The target is an AlpA family transcriptional regulator from Betaproteobacteria.

Target sequence: MSKGIFIPATLPLTGKSRWSTIQKYSPVSRETFRKLSLKGRAPRPERMGIRCTYYDNQELHRWLKDPANYQSN

Starting minibinder sequence: SIREYMAQVKAYLAFATKEPDRKEYIRELSYIKRQLKRRARDLGLASRRLNRFLDRIVSRLKAASRSEREAALREIRREIEREAREMAAQ

The two are predicted to dock like this:
Amino acid sequence: MSKGIFIPATLPLTGKSRWSTIQKYSPVSRETFRKLSLKGRAPRPERMGIRCTYYDNQELHRWLKDPANYQSN
Amino acid sequence: SIREYMAQVKAYLAFATKEPDRKEYIRELSYIKRQLKRRARDLGLASRRLNRFLDRIVSRLKAASRSEREAALREIRREIEREAREMAAQ
């Protein structure tokens, strides 16, 4: 809950992110992330049109905090 | 902060220890190390001390057999916590 320090390369806390942003923080490759996501072990994809995939930033934070035990809702 | 960063180091290493295949385990640990070094740079926390520390702990996990991983991770978690305290004190 500290408000005193902004770290510029931090994943946003709200909104959605595409893989190009997520890859900066991910412990796994894009292919592995997609597999985990489909199994419910990484955040669920949200489609925007046919080719745009986004992931919820709050779920990304939950996942990155404990990737070993993450389960999607 | 360095403490939050180190918490992520612990979480990512714990993820890797669940991999049953040894070749995949080694590859995942190498990827995780690269990503952790990238994050340290992005957060302004990178240093030679931190890089050497990450190299050392990842190498120890890579060398651990499947049966040794949990014990090695426990020791490494204690080292991570100590390193976080020392770096935060600087």

Every structure and binding effect here is predicted by computer, not measured.

Problem: Is the binder mutation Gln35Trp predicted to enhance binding to the target?

Solution: No, predicted binding falls sharply. In the starting design, Gln35 on helix 2 hydrogen bonds to the backbone of target Gln23 and Ser26. With tryptophan there, no reliable binding pose emerges, probably because the bulky ring cannot reproduce the bonds of a slim amide. The starting design remains the running best.

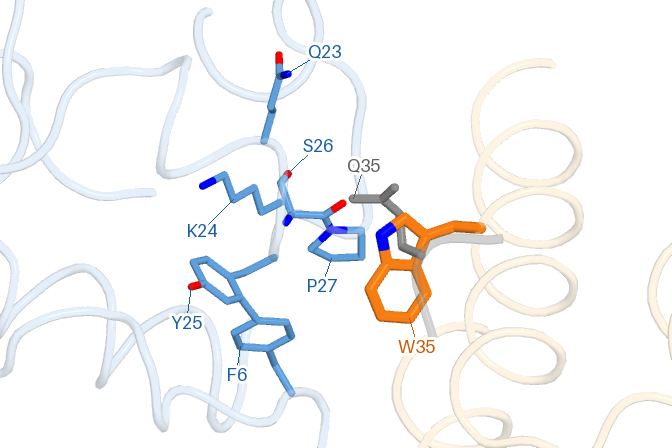
Gln35Trp, with the old side chain in gray, the new one in orange, and target residues including Gln23 and Ser26 in blue. Each close-up shows one of several predicted models, with close polar atoms joined by dashes; the discussion ignores those that don't recur across predictions.

Problem: Should we expect Tyr12Phe to make the binder stick better?

Solution: Yes, it greatly improves predicted binding. Tyr12, on binder helix 1, rests against target Pro27, Leu64 and Pro67 and hydrogen bonds to the backbone of target Tyr25. Phenylalanine gives up that bond but keeps the nonpolar contacts. Burying a hydroxyl in this greasy patch may cost more than its hydrogen bond repays. This mutant becomes the running best.

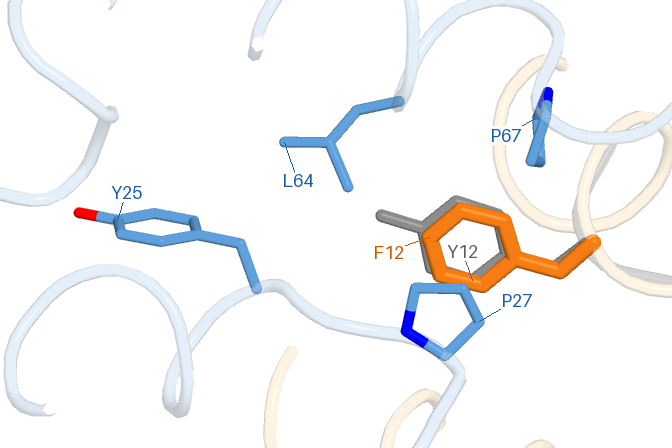
Tyr12Phe beside target Tyr25, Pro27, Leu64 and Pro67.

Problem: Where does the double mutant Phe12Leu and Ala14Met belong: stronger binder, weaker binder, or no change?

Solution: A much weaker binder, by prediction. In the running best, Phe12 lies against target Pro27, Leu64 and Pro67, while its helix 1 neighbor Ala14 only grazes target Ala68. The mutant cannot be placed with confidence. Leucine may fill the patch less well than a flat ring, but methionine could share the blame. Neither is kept.

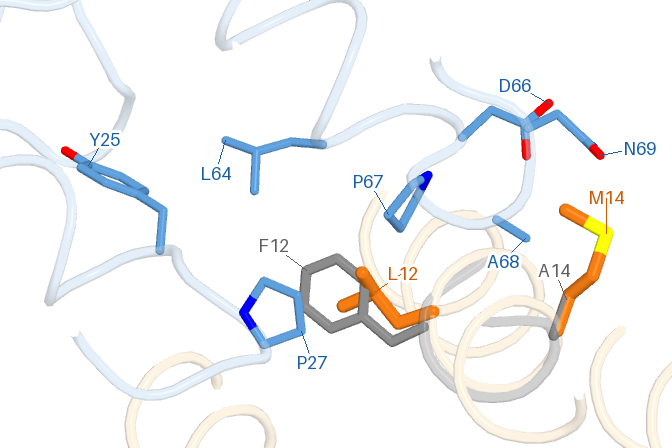
Phe12Leu and Ala14Met laid onto the earlier design's pose, near target Pro27, Leu64, Pro67 and Ala68.

Problem: Is the interaction with the target likely to be reinforced by Phe12Asn?

Solution: No, it is predicted to be badly undermined. The binder loses the ring that meets target Pro27, Leu64 and Pro67, and its pose becomes uncertain. Small, polar asparagine seems a poor partner for these hydrocarbon side chains. The running best keeps Phe12.

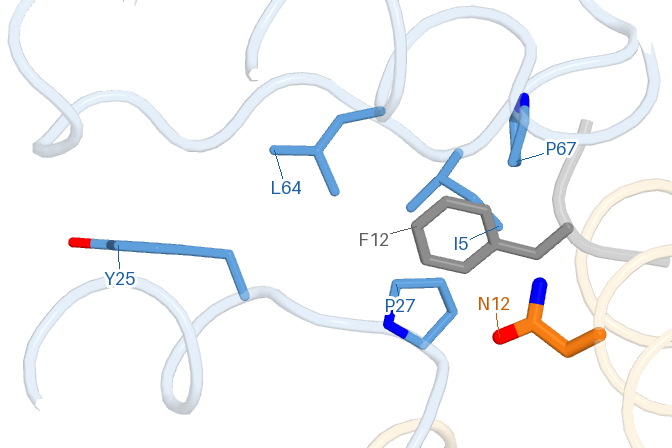
Phe12Asn with target Tyr25, Pro27, Leu64 and Pro67.

Problem: Does the Arg60Glu mutant enhance predicted binding?

Solution: No, predicted binding is essentially unaltered. Position 60 sits on binder helix 3, where neither arginine nor glutamate makes lasting contact with the target, which may be why reversing the charge matters so little. The mutation is not carried forward.

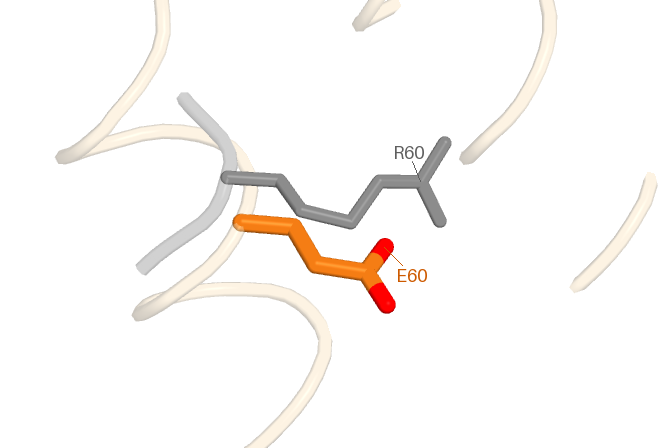
Arg60Glu, with no target residue close enough to draw.

Problem: Do Phe12Tyr and Lys18Phe together make the binder stick better?

Solution: No, they make predicted binding far worse. On helix 1 of the running best, Phe12 meets target Pro27, Leu64 and Pro67, and Lys18 leans on target Ala68. The mutant has no dependable pose. Restoring tyrosine undoes the earlier large gain and could explain the drop by itself, so this says little about Lys18Phe. Both are discarded.

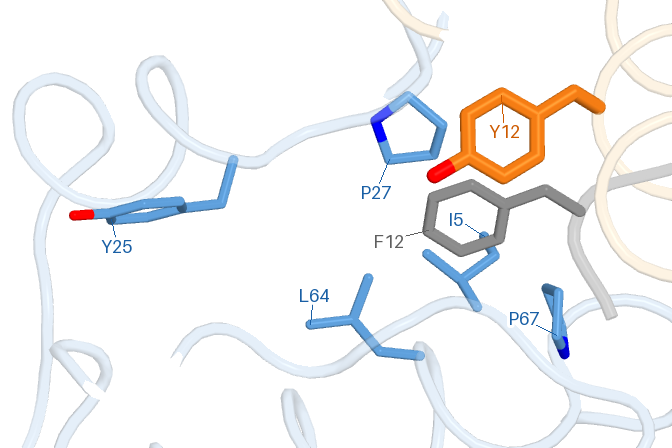
Phe12Tyr near target Tyr25, Pro27, Leu64 and Pro67.

Problem: Which bin fits Arg3Tyr combined with Arg66Leu: stronger binder, weaker binder, or no change?

Solution: A stronger binder, according to the prediction. Binder positions 3, on helix 1, and 66, on helix 4, have no consistent contact with the target before or after. The contacts do not explain the gain, and neither mutation can be credited alone. Both join the running best.

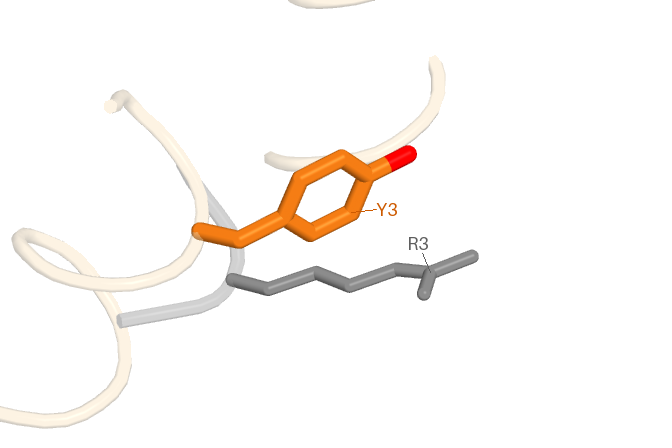
Arg3Tyr, with no target residue near enough to show.

Problem: Is Lys10Glu likely to reinforce the interaction?

Solution: No, it is expected to undermine it. Neither lysine nor glutamate at this spot on binder helix 1 steadily touches the target. The charge reversal might affect the helix or longer-range electrostatics, but the contacts give no answer. The running best retains Lys10.

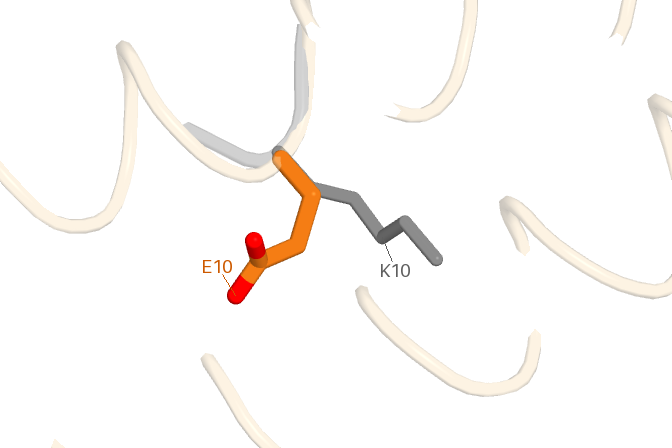
Lys10Glu, with no target residue within drawing range.

Problem: Does the Phe15Lys mutant enhance binding to the target?

Solution: No, it greatly reduces modelled binding. Phe15, on binder helix 1, nestles among target Val28, Leu36, Pro67 and Ala68, and with lysine no trustworthy pose is found. The likely trouble is trading a broad ring for a charged group in nonpolar surroundings. Phe15 stays.

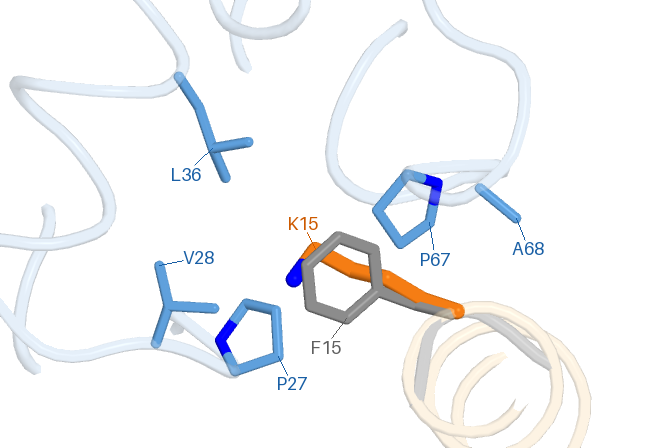
Phe15Lys laid onto the earlier design's pose, with target Val28, Leu36, Pro67 and Ala68.

Problem: What is your view: does Ile32Gln help the binder stick?

Solution: No, predicted binding gets much worse. Ile32, on binder helix 2, presses against target Pro27, whereas glutamine only brushes it. Binder Tyr31 gains a hydrogen bond to the backbone of target Val28, but that apparently does not compensate. The proline ring seems to need a nonpolar partner here, and the running best keeps Ile32.

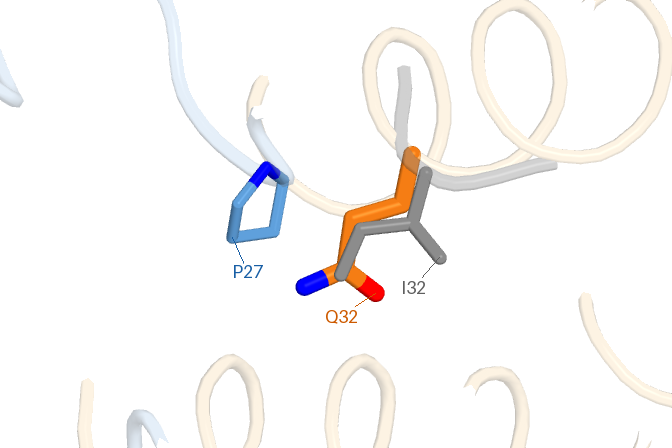
Ile32Gln next to target Pro27.

Problem: Do Tyr31Leu and Gln35Arg together give a stronger binder, a weaker binder, or no change?

Solution: A far weaker binder is predicted. On helix 2 of the running best, Tyr31 lies along target Pro27, Val28 and Ser29, and Gln35 bonds to the backbone of target Gln23 and Ser26. The mutant's placement is uncertain. Leucine may cover less of the loop, and arginine may be too long for those bonds, but their effects cannot be separated. Neither is adopted.

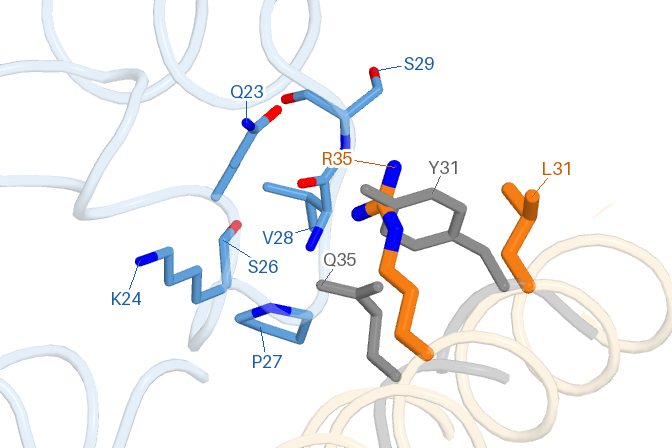
Tyr31Leu and Gln35Arg with target Gln23, Ser26, Pro27, Val28 and Ser29.

Problem: Is the interaction likely to be reinforced by Glu28Gly?

Solution: Yes, the prediction is that it is reinforced. Binder position 28, on helix 2, makes no persistent target contact as either residue, so the contacts leave the gain unexplained. Glycine usually destabilizes a helix, though removing a negative charge about a turn from binder Tyr31 and Ile32 could conceivably help. This mutant becomes the running best.

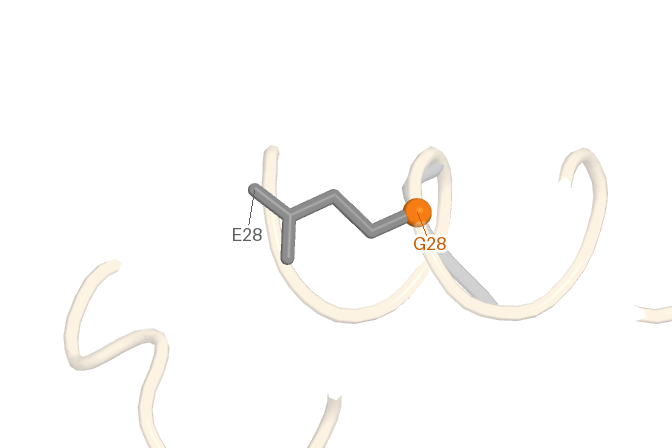
Glu28Gly, with no target residue close enough to appear.

Problem: Does Met6Phe enhance the binder's hold on the target?

Solution: No, computed binding is about the same. Neither side chain at this position on binder helix 1 settles against the target, so the added ring presumably has nothing to grip. The running best keeps Met6.

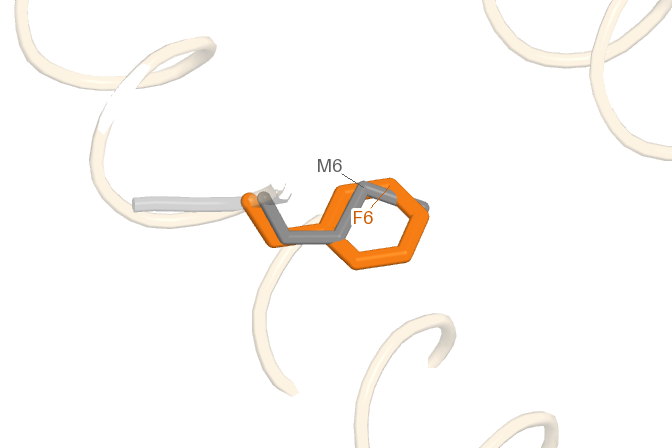
Met6Phe, with no target residue near enough to draw.

Problem: Would you expect Lys18Leu with Leu43Ser to make the binder stick better?

Solution: No, the pair makes predicted binding much worse. On binder helix 1, leucine touches target Ala68 as Lys18 does. On helix 2, serine loses the faint contact between Leu43 and target Ala9. The pose also shifts, and binder Arg38 and Arg39 come away from target Lys24 and Tyr25, respectively. Those losses may contribute to the drop, but either mutation could cause them. Both are dropped.

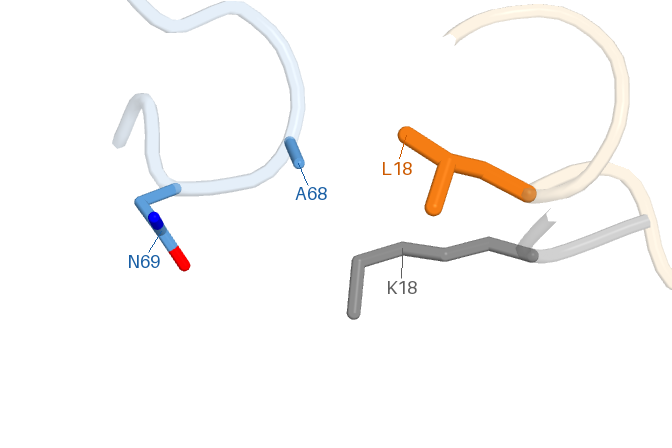
Lys18Leu beside target Ala68 and Asn69.

Problem: How would you sort Ile2Val plus Lys10Glu: stronger binder, weaker binder, or no change?

Solution: No real change is predicted. Both positions lie on binder helix 1, without stable target contacts in either design. Lys10Glu alone is unfavorable on an earlier running best, so Ile2Val or the binder's newer Gly28 may offset it, but the contacts cannot tell us. Neither mutation is kept.

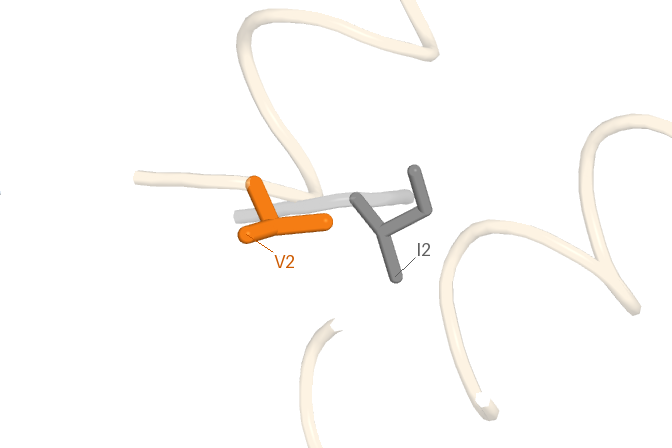
Ile2Val, with no target residue in drawing range.

Problem: Is Gln35Glu likely to reinforce the interaction?

Solution: No, the modelled interaction is severely undermined. Binder Gln35 bonds to the backbone of target Gln23 and Ser26, while glutamate holds no regular contact and the binder takes a different pose. Glutamate has nearly the same shape but is charged and cannot donate a hydrogen bond, which suggests that the amide itself matters. Gln35 stays.

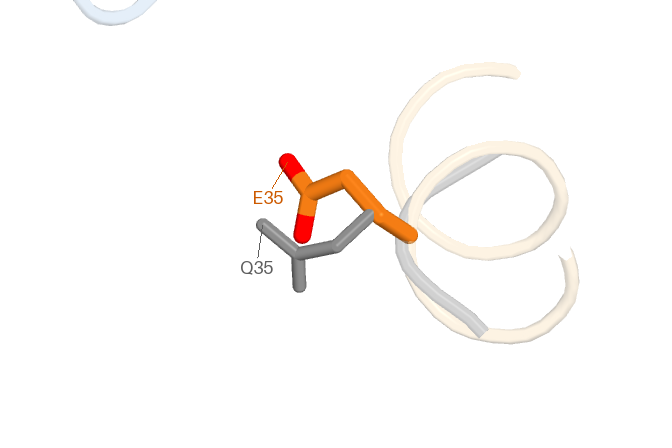
Gln35Glu, with the old binder laid onto the new pose and no target residue close enough to draw.

Problem: Does the Arg77Lys mutant enhance binding?

Solution: No, predicted binding stays roughly level. The swap preserves a positive charge on binder helix 4, and neither residue consistently reaches the target, so the interface probably notices little. The running best is unchanged.

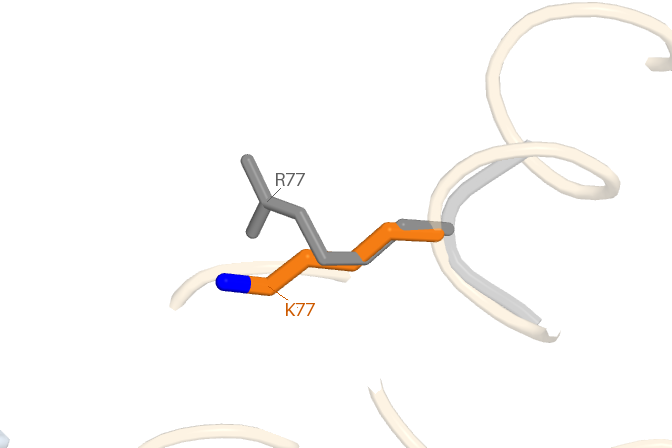
Arg77Lys, with no target residue near enough to show.

The best design overall carries Arg3Tyr, Tyr12Phe, Glu28Gly and Arg66Leu. It is predicted to bind far better than the starting design, and its interface is modelled with confidence.

Final sequence: SIYEYMAQVKAFLAFATKEPDRKEYIRGLSYIKRQLKRRARDLGLASRRLNRFLDRIVSRLKAASLSEREAALREIRREIEREAREMAAQ

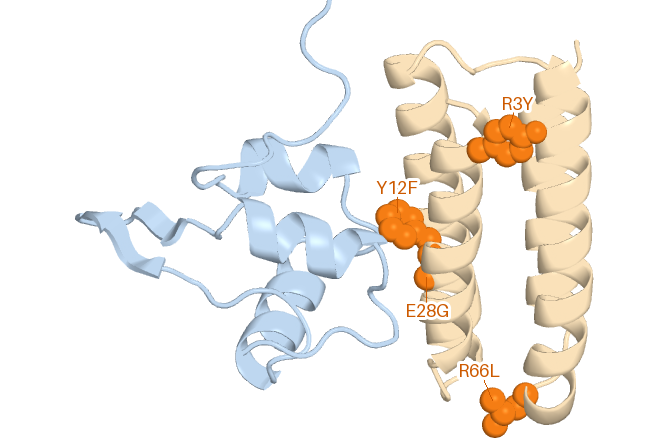
The whole final complex, with the target in pale blue, the binder in pale orange, and side chains that differ from the start as orange spheres.

So what does this target want from a binder? On helix 1, the predictions favor nonpolar aromatic rings: Phe12 against target Pro27, Leu64 and Pro67, and Phe15 against target Val28, Leu36, Pro67 and Ala68. Binder Lys18 also rests on target Ala68.

On helix 2, they favor nonpolar Ile32 against target Pro27 and the neutral amide of Gln35 for the backbone of target Gln23 and Ser26. In the final model, binder Tyr31 covers target Pro27 through Ser29 and hydrogen bonds to the Val28 backbone. Binder Arg38 meets target Lys24, while binder Arg39 meets target Tyr25 and bonds to the backbone of target Ala9. Binder positions 18, 31, 38 and 39 are never changed alone, so their needs are less certain. Away from the interface, the predictions favor binder Gly28 and the pairing of Tyr3 with Leu66, for reasons the contacts do not reveal.

Above all, the predictions argue against polar or charged groups at binder positions 12, 15 and 32, even a hydroxyl that makes a hydrogen bond, and against a bulky or charged replacement for Gln35.